# Designing a minibinder against Maribacter archease

Target, archease from Maribacter: MHLEVEKSKKHKRRPIKKALETPRSQITVEGLSLQHLFKNSLRGLGHLLSPGACSSAKHYDCTMKIQVTAENSKDLLLNFLTEILALTHKHHTIFCTMYAEEITESKIVAQVYGTWFKNFDMKIKSIAKSKCYINRKEDFSYTGTIVFELGDMITPIPTS

Starting binder: MSEAERVARIFISIFEERGFKVDSSPAGPDIYEFIAPNKKLFIFFNVRKKPSGKIKVVYEPLN

Here is the predicted structure of the unmutated complex.
């Protein structure tokens, strides 16, 4: 038996934005499994909302259990992130990680963990579901692109 | 039992011997994953057999 052990890399995202006329941002995500894809997507959303909030948190002060269903894994992820976005606004919380008690292609029951945030860095209105896609590769890993509709926020272009 | 599951259960037994409950499930053909506790949260483990025949274990602490 030949064994390799490695730590999973952290996911990054790159917003695609235009000044004034750009209503969207997107992330690309990968996962070794469906649960891993959901966790990386949740972290990607948190990074858009407040970069550094999750990496600087010493502990999570908000924990809750959520259940989401859908017809397929793409719609499940999008419904899940829609619920996360709603809870983010309701509780003033950036969700940073999760633990799925149950996950199938049509249902997730998860504990989600978050931290209070001071201010929005980016205001996200909703998910542009028609522009999102998720693929399962032959090795049963996942890739995906998730597009978010921004609110009325004008986001300055960062220097460098 | 797949080889990935067999290897995963070796790690799981280490945690269970210390009194921790570990949730685990298959994640595909010859792919098994589990979530083990740590001091603050959990560690995600994914164990799979690569086409080369080697077993790969990837872990990720859940901050």
């Amino acid at each position: 038996m030949h064994l390799e052990v490695e730590k999973s890399k952290k996911h990054k995202r790159r917003p695609i934005k235009k000044a004034l006329e750009t209503p969207r941002s997107q992330i690309t995500v990968e996962g070794l499994s469906l649960q891993h894809l959901f966790k990386n997507s949740l972290r990607g959303l948190g990074h858009l909302l407040s970069p550094g909030a999750c990496s600087s948190a010493k502990h999570y002060d908000c924990t809750m259990k959520i259940q989401v269903t859908a017809e397929n894994s793409k719609d499940l992820l999008l419904n899940f992130l829609t619920e996360i976005l709603a809870l983010t606004h309701k509780h003033h919380t950036i969700f940073c990680t999760m633990y799925a008690e149950e996950i199938t292609e049509s249902k997730i029951v998860a504990q989600v963990y978050g931290t209070w945030f001071k201010n929005f860095d980016m205001k996200i209105k909703s998910i542009a579901k028609s522009k999102c896609y998720i693929n399962r590769k032959e090795d049963f890993s996942y890739t995906g692109t998730i597009v978010f509709e921004l609110g009325d926020m004008i986001t300055p272009i960062p220097t460098s | 039992m797949s080889e990935a599951e067999r290897v995963a259960r070796i790690f799981i037994s280490i945690f269970e011997e210390r009194g921790f409950k570990v949730d685990s499930s298959p994640a595909g053909p010859d792919i098994y994953e589990f979530i083990a506790p740590n001091k603050k949260l959990f560690i995600f483990f994914n164990v799979r057999k690569k086409p080369s025949g080697k077993i790969k274990v990837v872990y990720e602490p859940l901050n």

All structures here are computer models, and all binding effects are predicted from them rather than measured.

## The binder's first two strands and its edge strand

Binder Asp23 grazes target Tyr99, and binder Glu33 hydrogen-bonds to target Ser33. How does D23F/E33D compare with the starting design?

Result: It probably outperforms it, and becomes the baseline. Phe23 packs against target Tyr99 and Glu101, while Asp33 keeps the Ser33 bond. The aromatic contact plausibly helps, though neither replacement is tested alone.

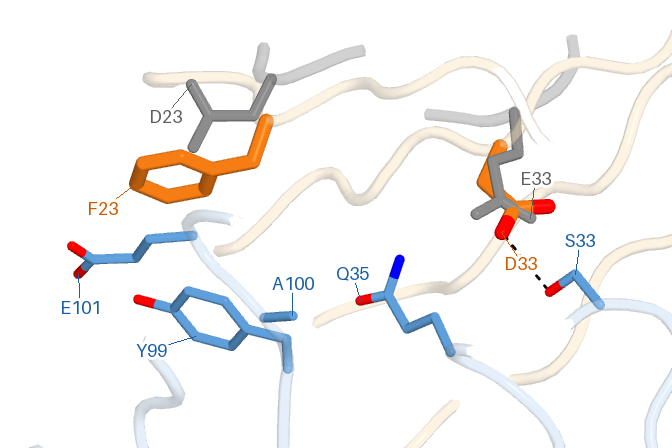
D23F/E33D near target Ser33, Tyr99 and Glu101, with old side chains gray, new ones orange and target residues blue. The close-ups each come from a single predicted structure, whose polar contacts are dashed; a bond that most other predictions lack is treated as absent in the text.

Ile55, on the binder's fourth strand, contacts target Met1 and Leu3 and pairs its backbone with His2 and Glu4. Is I55V predicted to be the better binder?

Result: No, predicted much worse. Valine keeps the pairing and Leu3 but loses Met1, perhaps through shorter reach.

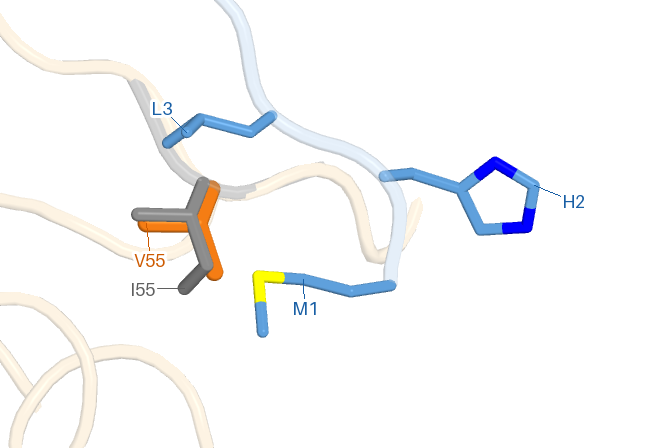
I55V beside target Met1, His2 and Leu3.

Binder loop residue Pro29 rests on target Phe140, while binder Pro37 has no steady contact. Is the interaction likely to be reinforced by P29K/P37E?

Result: No, likely badly undermined. Lys29 only brushes Phe140, Glu37 hardly reaches target Tyr113, and several other contacts disappear. Proline's compact ring may suit Phe140 better than a flexible, charged chain.

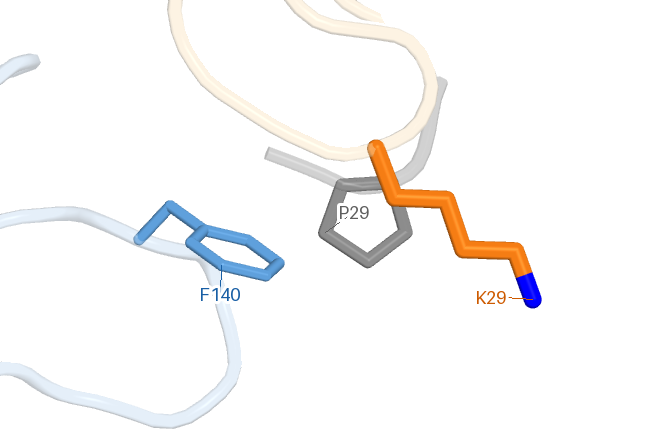
P29K beside target Phe140.

Binder Asp33 bonds to target Ser33, and binder Pro37 still lacks a steady partner. Quick check on D33E/P37K: gain, loss or wash?

Result: A predicted gain, and the new baseline. The longer Glu33 bonds to both Ser33 and Gln35 of the target, and Lys37 lies against target Tyr113. Either could contribute.

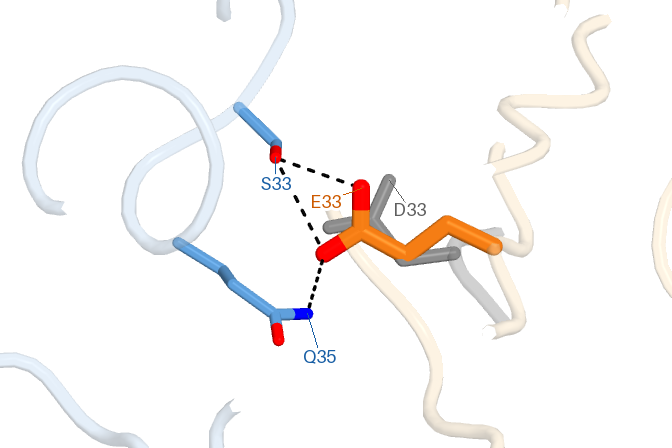
D33E with target Ser33 and Gln35.

## Facing the target's helix and sheet

Binder Glu60 touches target Ser8, hydrogen-bonds to His36 and forms a salt bridge with Lys39. How does E60K compare with the baseline?

Result: It probably underperforms by a wide margin, and no reliable bound arrangement emerges. Reversing the charge likely turns attraction to Lys39 into repulsion.

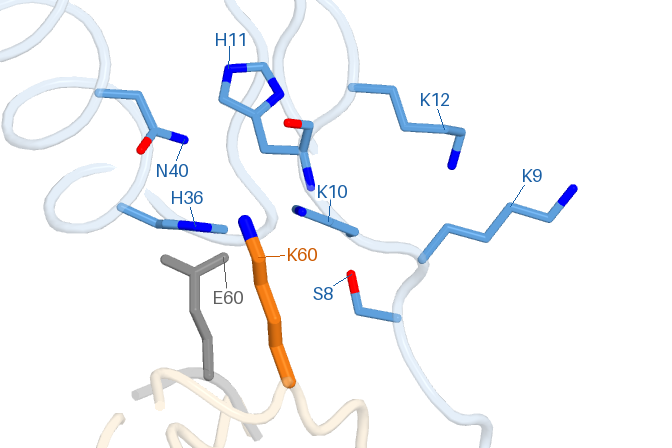
E60K near target Ser8, Lys12 and His36.

Binder Phe23 contacts target Tyr99 and Glu101. Binder Tyr59 lies along target Val5, Glu6 and Lys7, pairing its backbone with Glu6 and Ser8. Is F23L/Y59Q predicted to bind better?

Result: No, predicted far worse, with its placement uncertain. Two aromatic surfaces vanish together, so their effects cannot be separated.

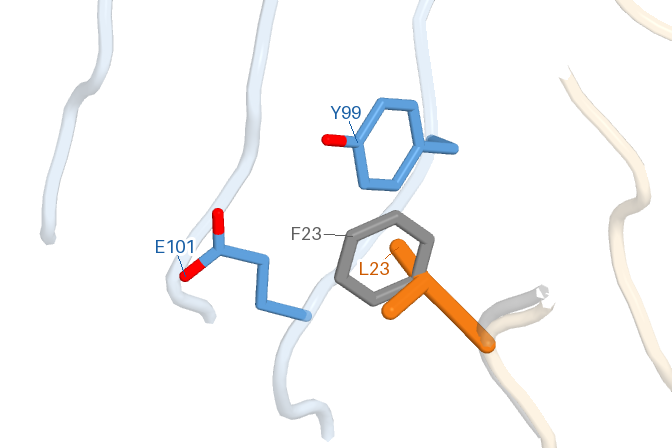
F23L overlaid on the baseline pose, with target Tyr99 and Glu101.

Binder Glu33 bonds to target Ser33 and Gln35, and binder Glu60 to target His36 and Lys39. Is E33Q/E60A likely to reinforce the interaction?

Result: No, likely severely weakened, and the model settles on no trustworthy complex. Glutamine can still hydrogen-bond, whereas alanine cannot form the salt bridge. That makes position 60 a suspect without clearing position 33.

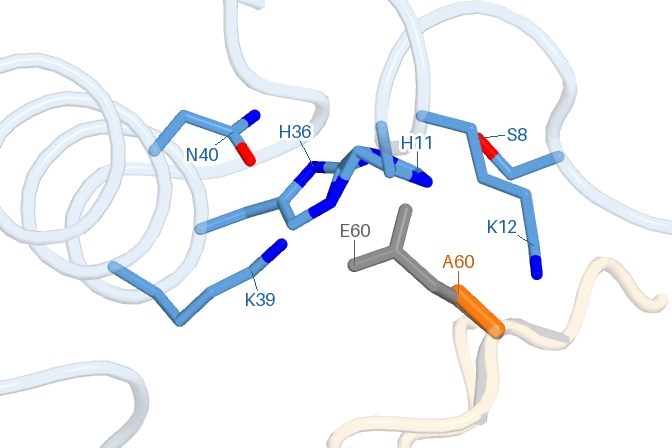
E60A overlaid on the baseline pose, near target His36 and Lys39.

Binder Phe23 presents its ring to target Tyr99 and Glu101. Is F23G a gain, a loss or a wash?

Result: A predicted loss. Glycine scarcely meets Tyr99, and binder Lys37 loses target Tyr113. This lone replacement suggests that the ring supplies useful packing, though glycine may also loosen the strand.

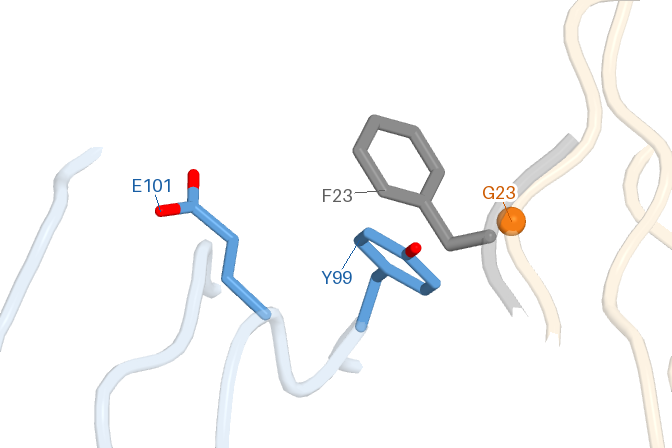
F23G beside target Tyr99 and Glu101.

On the binder's third strand, Phe42 covers target Thr97, Tyr99 and Tyr113, and Asn46 touches target Leu32. How does F42H/N46Y fare against the baseline?

Result: It probably falls far short, with no dependable docking. Histidine may be too polar for the tyrosine patch, or tyrosine too bulky beside Leu32.

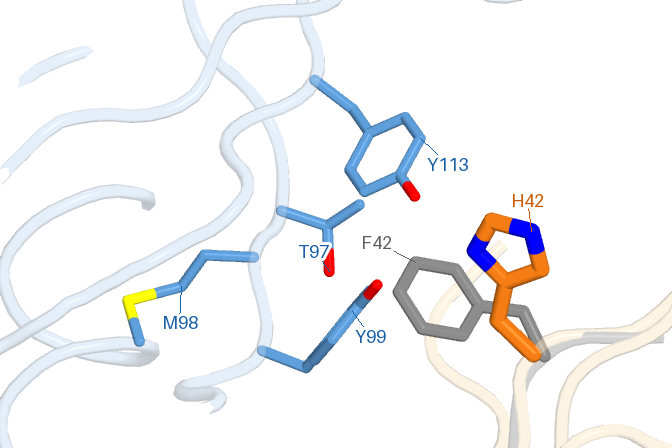
F42H overlaid on the baseline pose, with target Thr97, Tyr99 and Tyr113.

Binder Tyr59 runs along target Val5 to Lys7, while binder Asn63 barely meets target Tyr60. Is Y59R/N63S predicted to be the better binder?

Result: No, predicted much worse, without a convincing bound structure. Both variants that remove Tyr59 fare poorly, hinting that its ring matters, but each carries a second replacement.

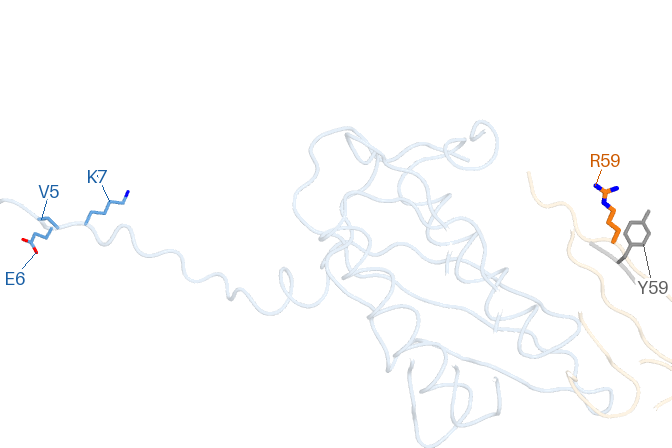
Y59R beside target Val5, Glu6 and Lys7.

Binder Phe42 sits on target Thr97, Tyr99 and Tyr113, and binder Val58 touches target Glu6, Ser8 and Leu32. Is F42E/V58K likely to strengthen the interaction?

Result: No, likely greatly undermined. Glu42 trades broad packing for a hydrogen bond to Tyr99, and Lys58 retains only Leu32. Some contacts form elsewhere, but binder Glu60 loses its salt bridge. Charges probably suit these packing positions poorly.

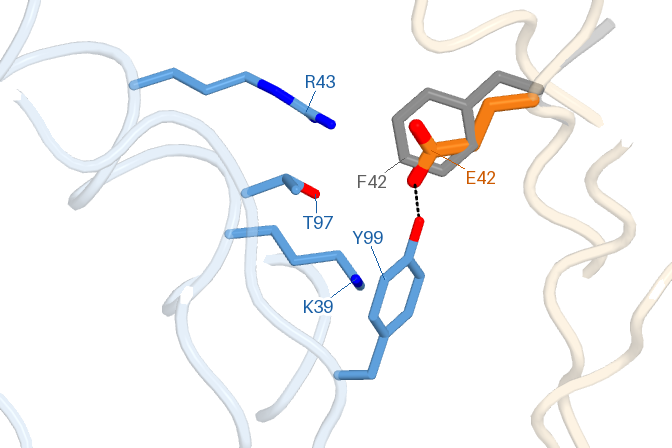
F42E near target Thr97 and Tyr99, with the old binder overlaid on the new pose.

Binder Phe23 contacts target Tyr99 and Glu101. Binder Leu62 packs against target Lys39 and bonds through its backbone to Arg43 and Thr97. Gain, loss or wash for F23Y/L62I?

Result: A predicted loss. Tyr23 keeps Tyr99 but not Glu101. Ile62 keeps Lys39 and Arg43, but now packs against Thr97 instead of bonding to it. Either change could be responsible.

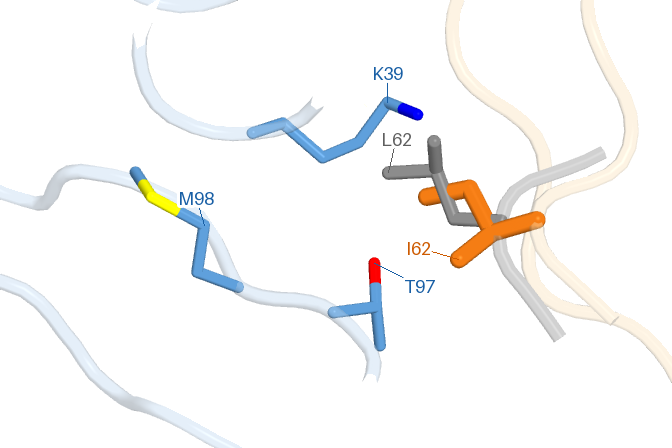
L62I with target Lys39, Thr97 and Met98.

Binder Phe42 spans target Thr97, Tyr99 and Tyr113. How does F42S alone compare with the baseline?

Result: It probably underperforms. Serine makes only glancing contact with Tyr99. Together with the histidine and glutamate variants, this suggests that the patch favors a large nonpolar side chain.

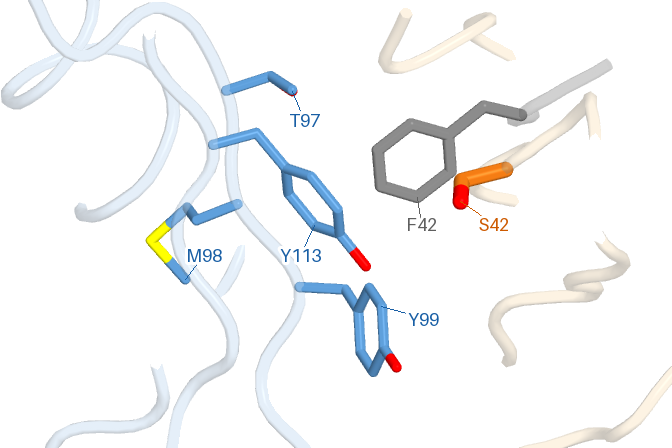
F42S facing target Thr97, Tyr99 and Tyr113.

Phe11, in the binder's helix, skims target Leu3, and binder Asn46 rests against target Leu32. Is F11L/N46R predicted to bind better?

Result: No, predicted far worse, with no credible placement. Arginine, like tyrosine earlier, may crowd position 46, though losing Phe11 could instead disturb the binder's fold.

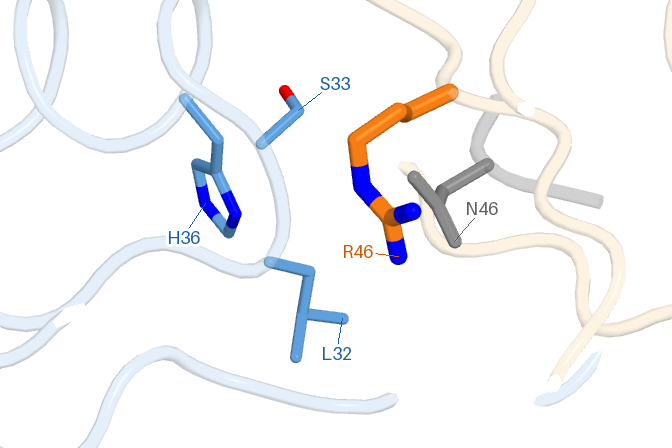
N46R near target Leu32, Ser33 and His36.

## The binder's tail and neighboring strands

Binder Leu62 lies against target Lys39, with backbone bonds to Arg43 and Thr97. Is the interaction likely to be reinforced by L62W?

Result: Yes, likely greatly reinforced, and this variant becomes the baseline. Trp62 packs against target His36 and Lys39, keeps the Thr97 bond and hydrogen-bonds to the Met98 backbone. Its broad ring and NH group seem to suit this junction of helix and strand.

Elsewhere, binder Ser25, Pro26 and Asn63 gain contacts with target Gln35, Ile103 and Arg43, respectively. Binder Val7 loses target Met1, and Phe23 loses Glu101.

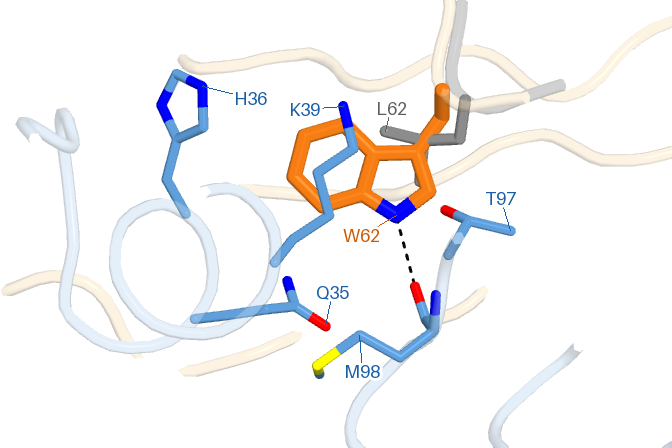
L62W among target His36, Lys39, Thr97 and Met98.

Binder Ile35 packs against target Tyr99, while binder Val57 now has no steady target contact. Quick check on I35Q/V57D: gain, loss or wash?

Result: A large predicted loss, with no well-defined complex. Glutamine may weaken the Tyr99 packing, and aspartate, a poor strand former, may destabilize the binder's sheet.

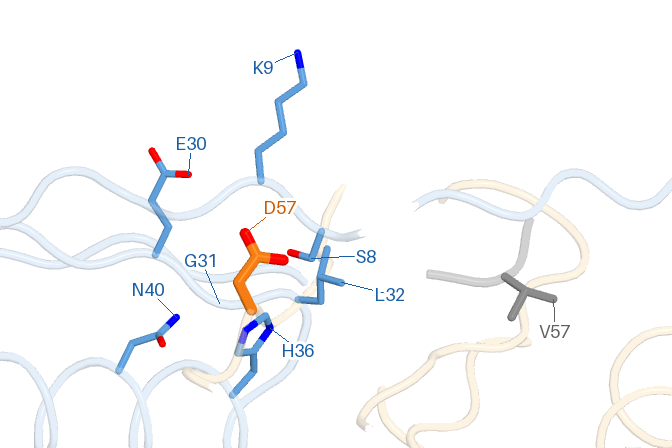
V57D overlaid on the baseline pose, near target Ser8, Leu32 and His36.

## What this target favors

The best design carries D23F/P37K/L62W, with position 33 back at glutamate. It is predicted to bind far better than the starting design, through a confidently modelled interface.

Final binder: MSEAERVARIFISIFEERGFKVFSSPAGPDIYEFIAKNKKLFIFFNVRKKPSGKIKVVYEPWN

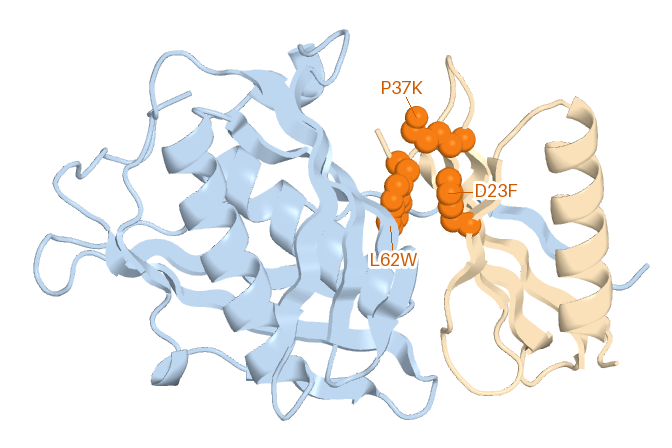
The final complex, with the target pale blue, the binder pale orange and side chains that differ from the start as orange spheres.

The predictions favor nonpolar cover over target Tyr99, supplied by binder Phe23, Ile35 and Phe42, with Phe42 and Lys37 also reaching Tyr113. At target His36 and Lys39, they favor an acid at binder position 60 and tryptophan at 62. Single replacements support positions 23, 42, 60 and 62 directly.

On thinner evidence, they favor binder Glu33 for bonding to target Ser33 and Gln35, Pro29 against target Phe140, and the compact Asn46 and Val58 against target Leu32. Binder Ile55 and Tyr59 also look worth keeping, although neither is among the final design's steady contacts.

The changes to avoid, by these predictions, are shrinking the aromatic residues, putting polar groups on the tyrosine patch, removing the acid that faces target Lys39 and, more tentatively, adding bulk or charge beside target Leu32.